# Shaping a minibinder against a MaoC-like protein

The target was a bacterial MaoC-like domain-containing protein.

Target sequence: MDLYFDDLPRGYKFSVPARTIFDADIVGFVALSGQTESLFLDTEYAEKESIFKKRVAPGMLVWQLSMMGMLRLGILEKAGLAFLGLDDVNFFKPVCPGDTIYSEAEIVECRETSKGDRGIIAMRFEVKNQRGEKVMEYTHRELLRKRPQP

Starting minibinder: GAEEFITLVFAAMNEESKKKGRVLSFADFAAKPENAKTFKKIGDYLDANDVKSAKKVMEDYPDRYGLKQMFLDVLDELQ

Co-folded model of the target and the binder:
């Protein structure tokens, strides 16, 4: 079932399906982004030469994987017109290969544009790991179309 | 120890992120080659309960990013 602007009023809440961050996610992200620091790619280096003592995921990878599961809920897939930005991005703990992240979201702002067939939503995300620890939070703004009339 | 420092730094960086209007990630910051050795030394000293030496490492760190005082303040909280 696809959700449009009309279906996502202020106060609407949803849970993103859990996502384990695998080694392959980190490798693929760094290969694509060029963010190839040894902390992300070299297990021996991370264990021996890093304050974290283990490999960690880049922050923007955690963001990307924390929210993409909302497509499985029908959010953004048909209605999404534009990513408008992120606000109030906070990190609390590193995320490591093998961690599973759980994201909860709430619509904290929704308003129609002057065109009348679309609106802007702001979604506040809270991301926790499998130990119940908050790892990240942010506000994601998106432009969505309204449900097409027959 | 180092874990306590990491936790406090994450929180402090969120406040700096608000002040500067930019996203700041300690994971990404500490991954940079120019920072990695500094924070490794700090972590090792903190795991040995040697906060004074950790502060000295940070005092010698060039303030390229305008974050040096924030790190020193976190280290002061650990004494």
């Amino acid at each position: 079932m696809d959700l449009y602007f009309d279906d996502l009023p202020r106060g609407y809440k949803f849970s993103v399906p859990a996502r384990t961050i695998f080694d392959a996610d980190i490798v693929g992200f760094v290969a694509l982004s060029g963010q190839t620091e040894s902390l992300f790619l070299d297990t021996e280096y991370a264990e021996k030469e890093s304050i974290f003592k283990k490999r960690v995921a880049p922050g923007m990878l955690v963001w990307q994987l924390s929210m993409m599961g909302m497509l499985r809920l029908g959010i953004l897939e048909k209605a999404g017109l534009a990513f408008l930005g992120l606000d109030d991005v906070n990190f609390f703990k590193p995320v490591c290969p093998g961690d599973t992240i759980y994201s909860e979201a709430e619509i904290v702002e929704c308003r129609e544009t002057s065109k009348g067939d679309r609106g802007i939503i702001a979604m506040r995300f809270e991301v926790k790991n499998q130990r119940g620890e908050k790892v990240m939070e942010y506000t994601h703004r998106e432009l969505l179309r309204k449900r097409p009339q027959p | 120890g180092a874990e306590e420092f990491i936790t406090l730094v994450f929180a402090a960086m969120n406040e700096e992120s608000k002040k500067k209007g930019r996203v700041l990630s300690f994971a990404d910051f500490a991954a940079k080659p120019e920072n990695a050795k500094t924070f490794k030394k700090i972590g090792d000293y903190l795991d040995a309960n040697d906060v004074k030496s950790a502060k000295k490492v940070m005092e010698d760190y060039p303030d390229r990013y305008g974050l040096k005082q924030m790190f020193l303040d976190v280290l002061d909280e650990l004494q």

Every structure and change in binding described here was predicted by computation, and none was measured.

## The binder's loop and helix 2

The binder bearing K19->E/V23->R/A27->G was predicted to stick to the target far worse than the reference, at this point the starting design. No reliable pose emerged. Binder V23 had rested against target V89 and F91, a nonpolar surface that probably suited arginine poorly, although the other replacements may have contributed.

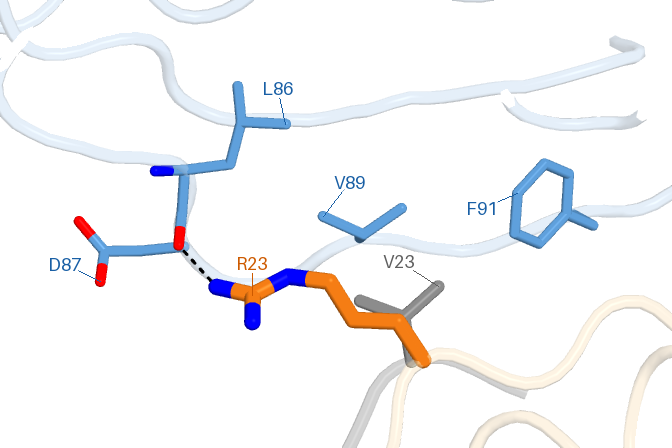
V23->R near target L86, V89 and F91, with the old side chain gray, the new one orange and target residues blue, as in all the close-ups. These views use one predicted model apiece and draw its polar contacts as dashes; the text counts only contacts that most of the models share.

With D28->P/A31->Q, the modelled binder held the target much less firmly. In helix 2, D28 had hydrogen-bonded to target Q35 and the backbone of G59, whereas proline kept no lasting contact. Glutamine at 31 reached target L39 and F52 but gave up alanine's contacts with E37 and F40. Both the lost bonds and proline's tendency to distort helices were plausible causes.

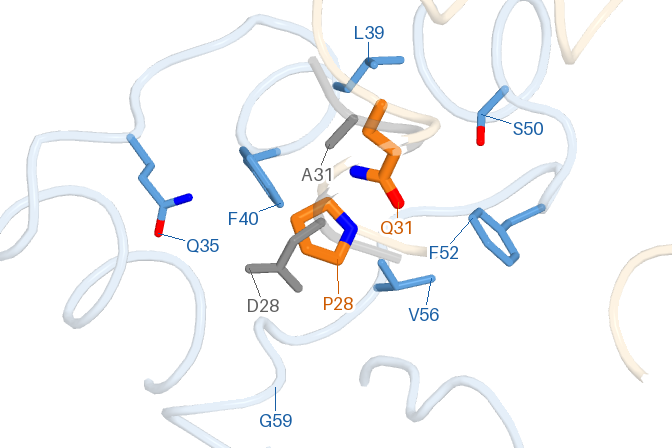
D28->P/A31->Q with target Q35, L39, F40, F52 and G59.

As I read the prediction, S17->Y/V23->H/A27->I was a loss for binding. Isoleucine at 27 nestled among target F40, F52, V56 and P94, a patch alanine had only grazed. However, histidine at 23 lost target F91, tyrosine at 17 found no stable partner, and binder D28 let go of target G59. Those losses may have masked a benefit at 27.

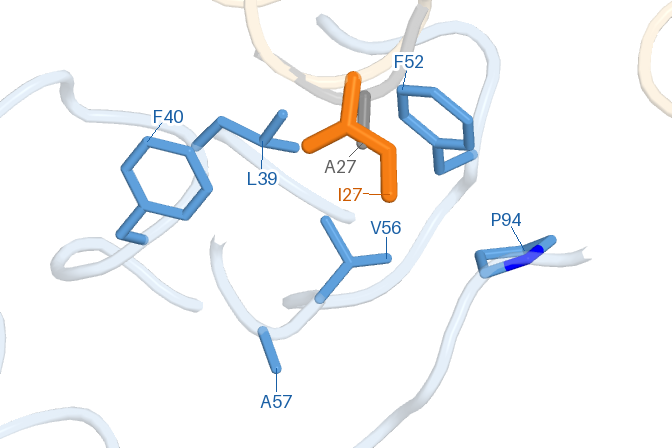
A27->I among target F40, F52, V56 and P94.

Making A27->Y/A30->W/F39->L sent predicted binding down. Tyrosine met target V56 and F91, tryptophan spread across L39, F40, F52 and V56 and hydrogen-bonded to S50, and the binder's new leucine kept target I51. Yet binder V23, F26 and D28 lost their respective holds on target F91, I51 and Q35. The large rings may have pushed their neighbours out of place.

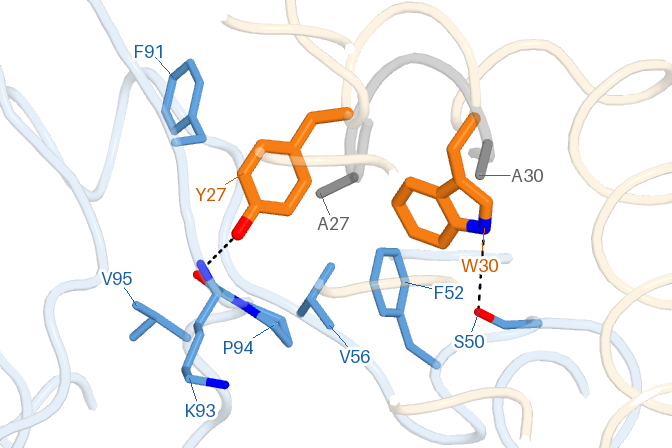
A27->Y/A30->W beside target S50, F52, V56 and F91.

## Where the helices meet the target's aromatic residues

Per the model, binding after N14->H/F26->R/A36->Q moved sharply downward from the reference. The mutant could not be placed with confidence. Binder N14 had hydrogen-bonded to the backbone of target F91, and binder F26 had covered target I51 and F52. Disturbing that bond or putting a charge against those greasy residues could each have been costly.

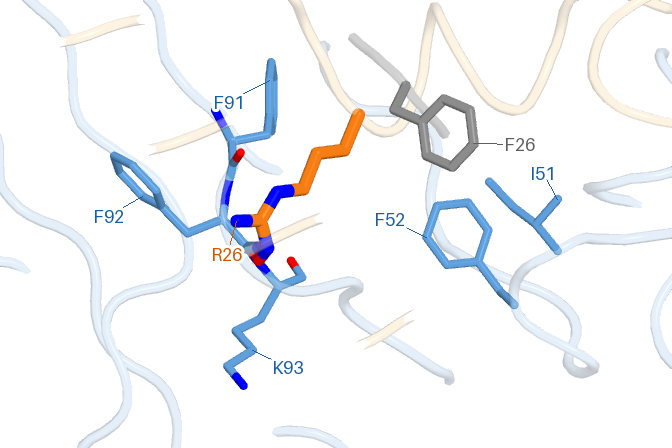
F26->R near target I51, F52 and F91.

The mutant bearing F10->M/F26->Y/A27->V was predicted to stick better than the reference, and took its place. Methionine in helix 1 preserved the contacts with target F91 through P94. Tyrosine kept target F52 but not I51, and the bond from binder D28 to target G59 dropped out. Valine at 27 engaged target F40 and F52 where alanine had fallen short. That extra nonpolar packing was a likely explanation, though valine was never tested alone.

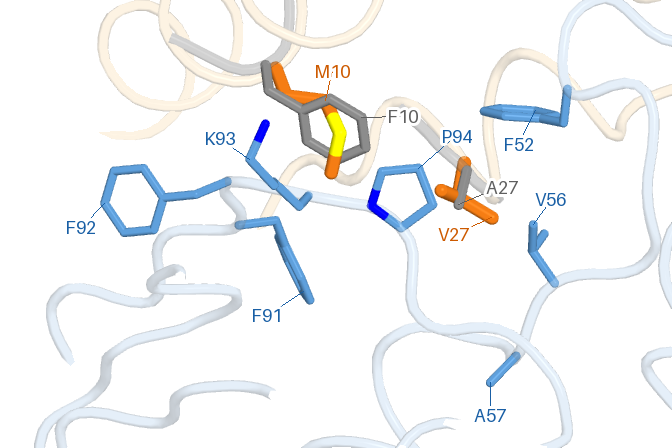
F10->M/A27->V with target F52, V56, F91 and P94.

With S17->M/V23->I/A36->I, the modelled binder held the target more firmly, and this mutant became the reference. Isoleucine at 23 retained target V89 and F91, while methionine at 17 made no lasting contact. In helix 3, isoleucine at 36 settled against target Y45, which alanine had merely brushed, and S50. The unchanged binder K18 also gained a salt bridge to target D88 and a hydrogen bond to N90, so the benefit may have been partly indirect.

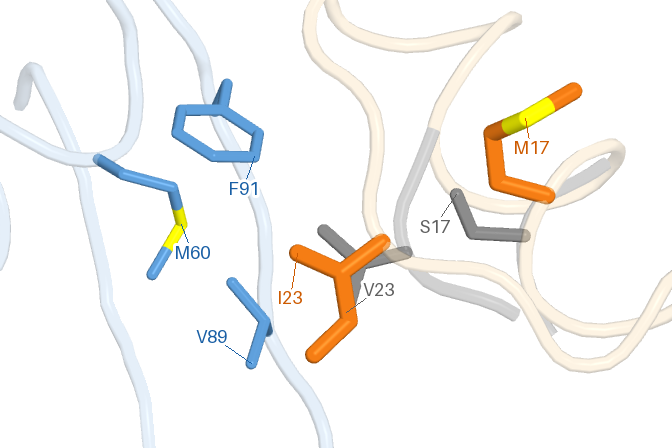
S17->M/V23->I near target M60, V89 and F91.

## The polar contacts and their neighbours

By my reading of the model, K32->M/D44->E was a loss for binding. Binder K32 had only skimmed target E37, D44 had no regular partner, and neither new residue found one. Binder K40 traded its contact with target S50 for a salt bridge to E49. The contacts did not clearly explain the decline.

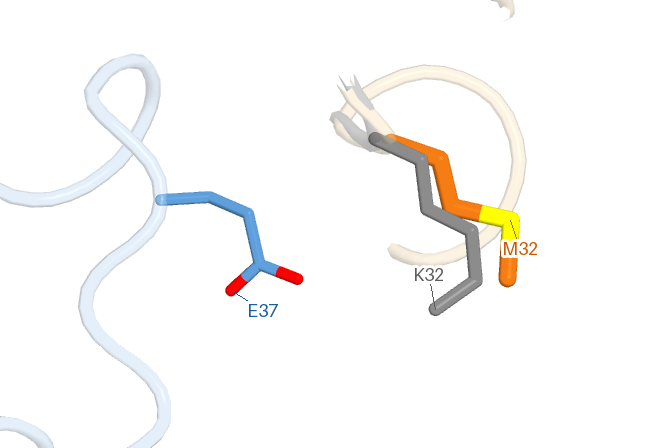
K32->M beside target E37.

Introducing N14->H/K18->Q/A31->E made predicted binding fall steeply. No trustworthy pose remained, leaving only the old contacts as clues. Glutamine could not reproduce binder K18's salt bridge to target D88, and histidine again displaced the asparagine bonded to target F91. Glutamate at 31 introduced a charge where alanine had fitted against target L39, F40 and the similarly acidic E37.

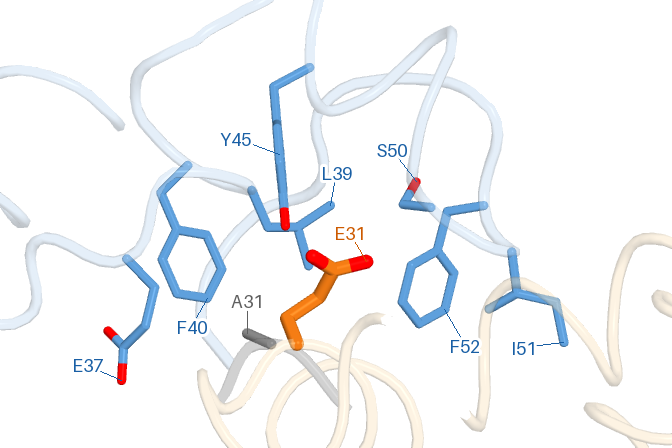
A31->E laid onto the earlier design's pose, near target E37, L39 and F40.

In the model, binding after T7->R/D28->V/A30->I moved far below the reference. Arginine lost threonine's hydrogen bond to target K93, itself positively charged. Valine's side chain could not replace the bonds that binder D28 made in the reference to target Q35 and G59. Isoleucine added target L39, but binder K18 lost target D88 and binder F39 lost target I51. The added nonpolar contact apparently could not offset these losses.

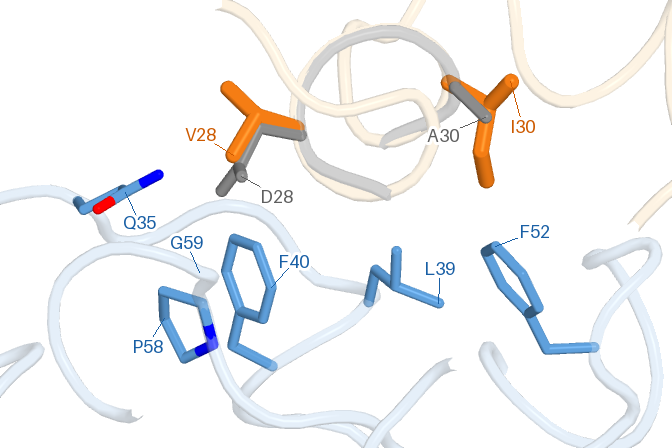
D28->V/A30->I with target Q35, L39, F52 and G59.

## The nonpolar patches and the target's strand edge

The binder bearing I23->R/V27->G/K40->A was predicted to stick far worse than the reference. Its placement was uncertain. In the reference, V27 sat among target F40, F52, V56 and P94, and glycine would have left that space empty. Arginine again put a charge by target V89 and F91, while alanine removed the binder side chain lying along target E49 and S50.

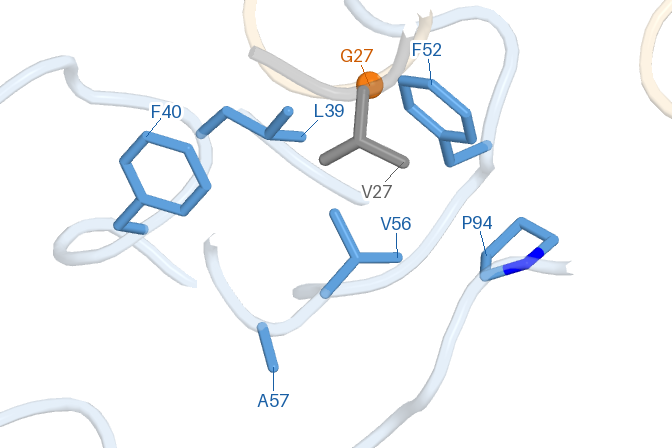
V27->G laid onto the earlier design's pose, among target F40, F52, V56 and P94.

With K18->H/V27->A/K40->F, the binder was expected to hold the target much less firmly. Again there was no dependable pose. Alanine at 27 had been tolerated in the starting design, so it was unlikely to be the whole story. Weakening the charge pairing with target D88, or setting a phenyl ring against polar target E49 and S50, may have added to the cost.

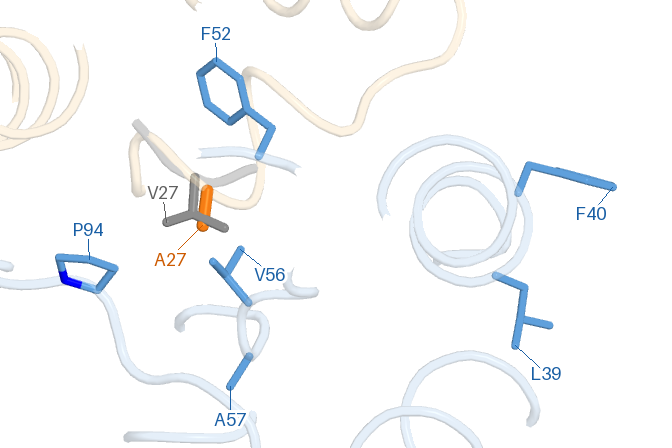
V27->A among target F40, F52, V56 and P94.

I took the prediction for N14->V/L24->V/D28->L as a heavy loss for binding. The model settled on no convincing arrangement. Binder L24 had been marginal, just reaching target F91, so suspicion fell on the other replacements. They removed polar side chains from positions bonded to target F91 at one site and to Q35 and G59 at another.

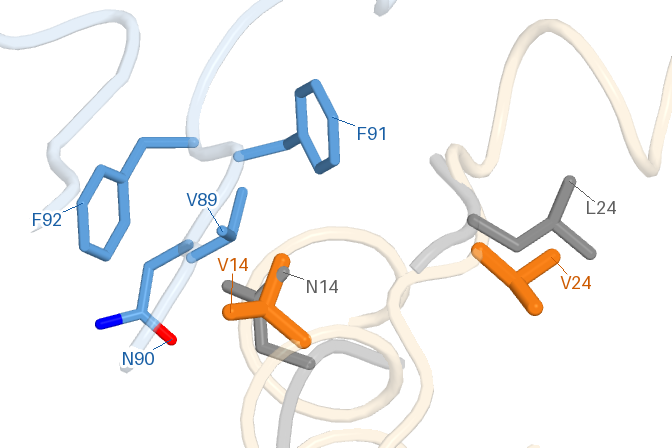
N14->V/L24->V laid onto the earlier design's pose, beside target V89, N90, F91 and F92.

## Along helix 1

When A2->F/I6->F/T7->D was made, predicted binding went down sharply. Aspartate turned the hydrogen bond with target K93 into a salt bridge, and phenylalanine at 2 kept target I51. But binder positions 5 and 6 both lost I51, and binder M10 lost target K93 and P94. The bulkier rings may have shifted helix 1, at a price the new charge pair could not cover.

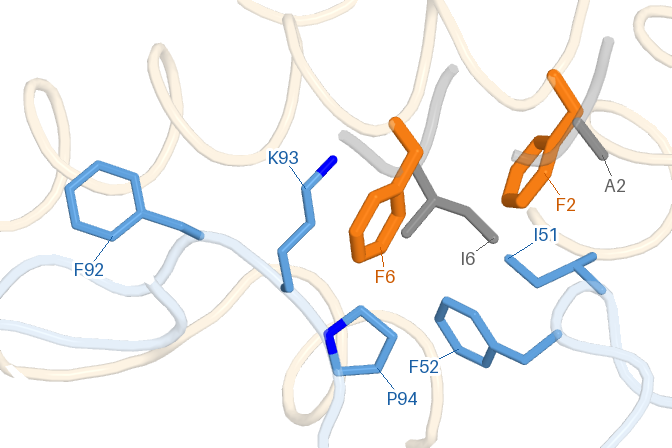
A2->F/I6->F near target I51, F52, K93 and P94.

According to the model, binding after N14->D/K18->R/D47->E moved downward from the reference. Aspartate at 14 kept asparagine's contacts with target N90 and F91. Arginine still hydrogen-bonded to target N90 but left D88, and glutamate at binder position 47 lost the salt bridge to target K53. Preserving a charge had not preserved its pairing, probably because side-chain length and shape mattered too.

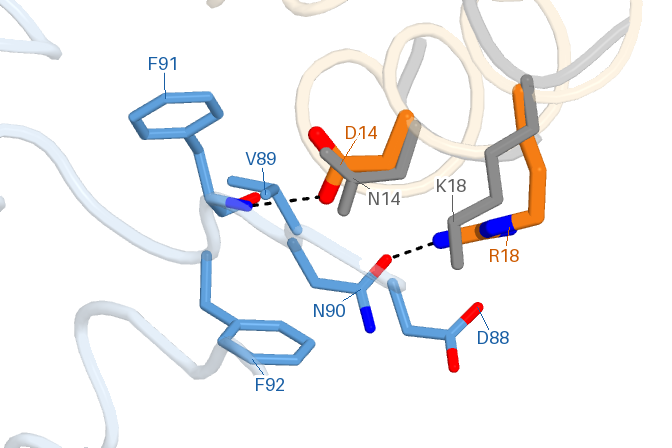
N14->D/K18->R with target D88, N90 and F91.

## Helices 2 and 3 at the target's rim

The mutant bearing S25->N/V27->T/I36->A was predicted to stick worse than the reference. Asparagine stayed against target F91. Threonine, shaped like valine but carrying a hydroxyl, retained target F52, V56 and P94 but lost F40. Alanine at 36 lost target S50 and scarcely reached Y45. Thinner nonpolar packing at either site could have accounted for the result.

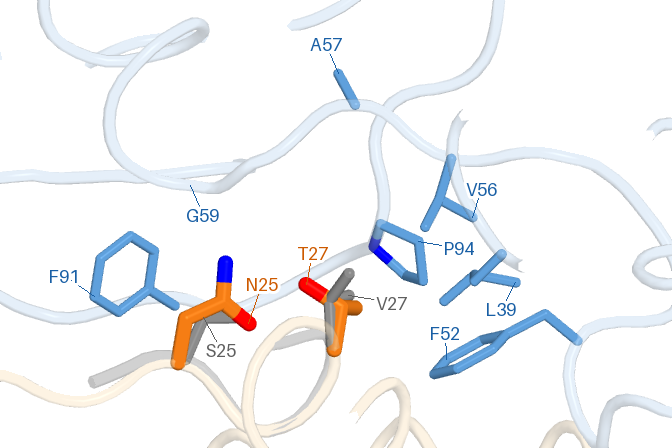
S25->N/V27->T with target F52, V56, F91 and P94.

With Y26->L/K32->R/K40->R, the modelled binder held the target less firmly. Leucine kept target F52, and arginine at 32 had no consistent partner. Arginine at 40 gained hydrogen bonds to the target backbone at E47, K48 and S50, but came close to the positive charge of target K53. That repulsion, or the loss of the ring at 26, may have outweighed the new bonds.

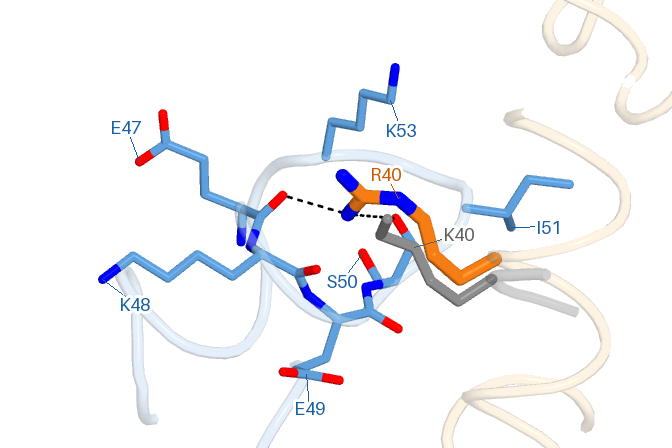
K40->R beside target E47, K48, S50 and K53.

## The strand edge and helix 3

As I saw the prediction, A11->V/K18->R was essentially a non-event for binding, and the reference stayed. Valine only brushed target F91 and F92. Arginine again gave up target D88, but kept N90 and gained a hydrogen bond to the backbone of V89, which may have compensated. This suggested that K18->R alone had not caused the decline when it accompanied N14->D/D47->E.

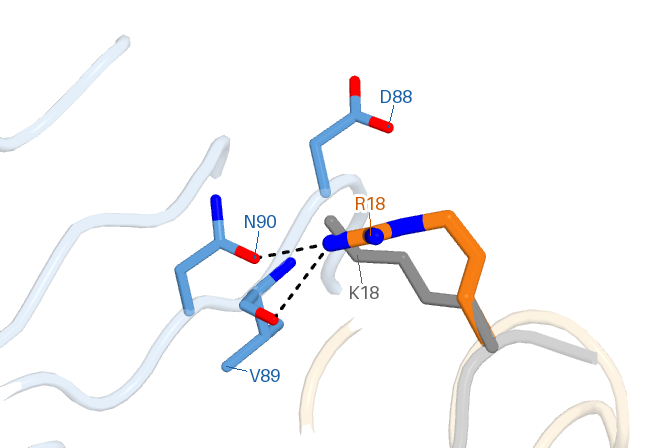
K18->R beside target D88, V89 and N90.

Making N14->S/I36->M sent predicted binding up, and both replacements were kept. Serine retained target N90 and the hydrogen bond to the F91 backbone. Binder A11 gained a backbone-to-backbone hydrogen bond with F91 and a contact with F92, perhaps because the smaller serine allowed a closer approach. Flexible methionine left target Y45, kept S50 and reached the nonpolar L39 and F52. Either replacement, or both, could have driven the gain.

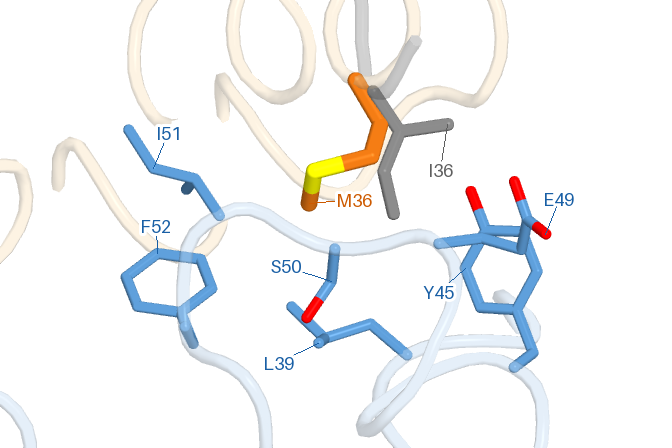
I36->M with target L39, Y45, S50 and F52.

## What the target wants from a binder

The best design carried F10->M/N14->S/S17->M/V23->I/F26->Y/V27 in place of alanine, together with methionine in place of alanine at 36. It had a confidently modelled interface and was predicted to bind far better than the starting design.

Final sequence: GAEEFITLVMAAMSEEMKKKGRILSYVDFAAKPENMKTFKKIGDYLDANDVKSAKKVMEDYPDRYGLKQMFLDVLDELQ

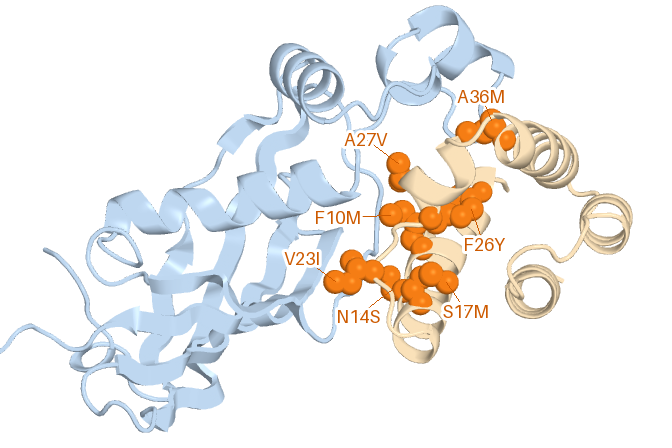
The whole final complex, with the target pale blue, the binder pale orange and side chains that differ from the start as orange spheres.

Because replacements always came in groups, the preferences at individual positions remained inferences. The predictions favored moderately sized nonpolar side chains around target F52: valine at binder position 27, and methionine or isoleucine at 36. Binder Y26 lay against F52, small alanines at 30 and 31 completed that face, and binder F5, I6 and F39 covered target I51. Along target V89 through P94, the favored binder residues were methionine at 10 and isoleucine at 23.

Around this core, the predictions favored well-placed polar groups. These were serine at binder position 14 for the target F91 backbone, aspartate at 28 for target Q35 and G59, threonine at 7 for target K93, and lysine at 40 along target E49 and S50. Lysine at binder position 18 paired with target D88 and N90, although arginine appeared tolerable.

The predictions disfavored mutants with arginine at binder position 23 or 26, glycine at 27, histidine or valine at 14, or a nonpolar residue at 28. They also argued against large added rings at 2, 6, 27 or 30, whose new contacts came with the loss of established ones nearby.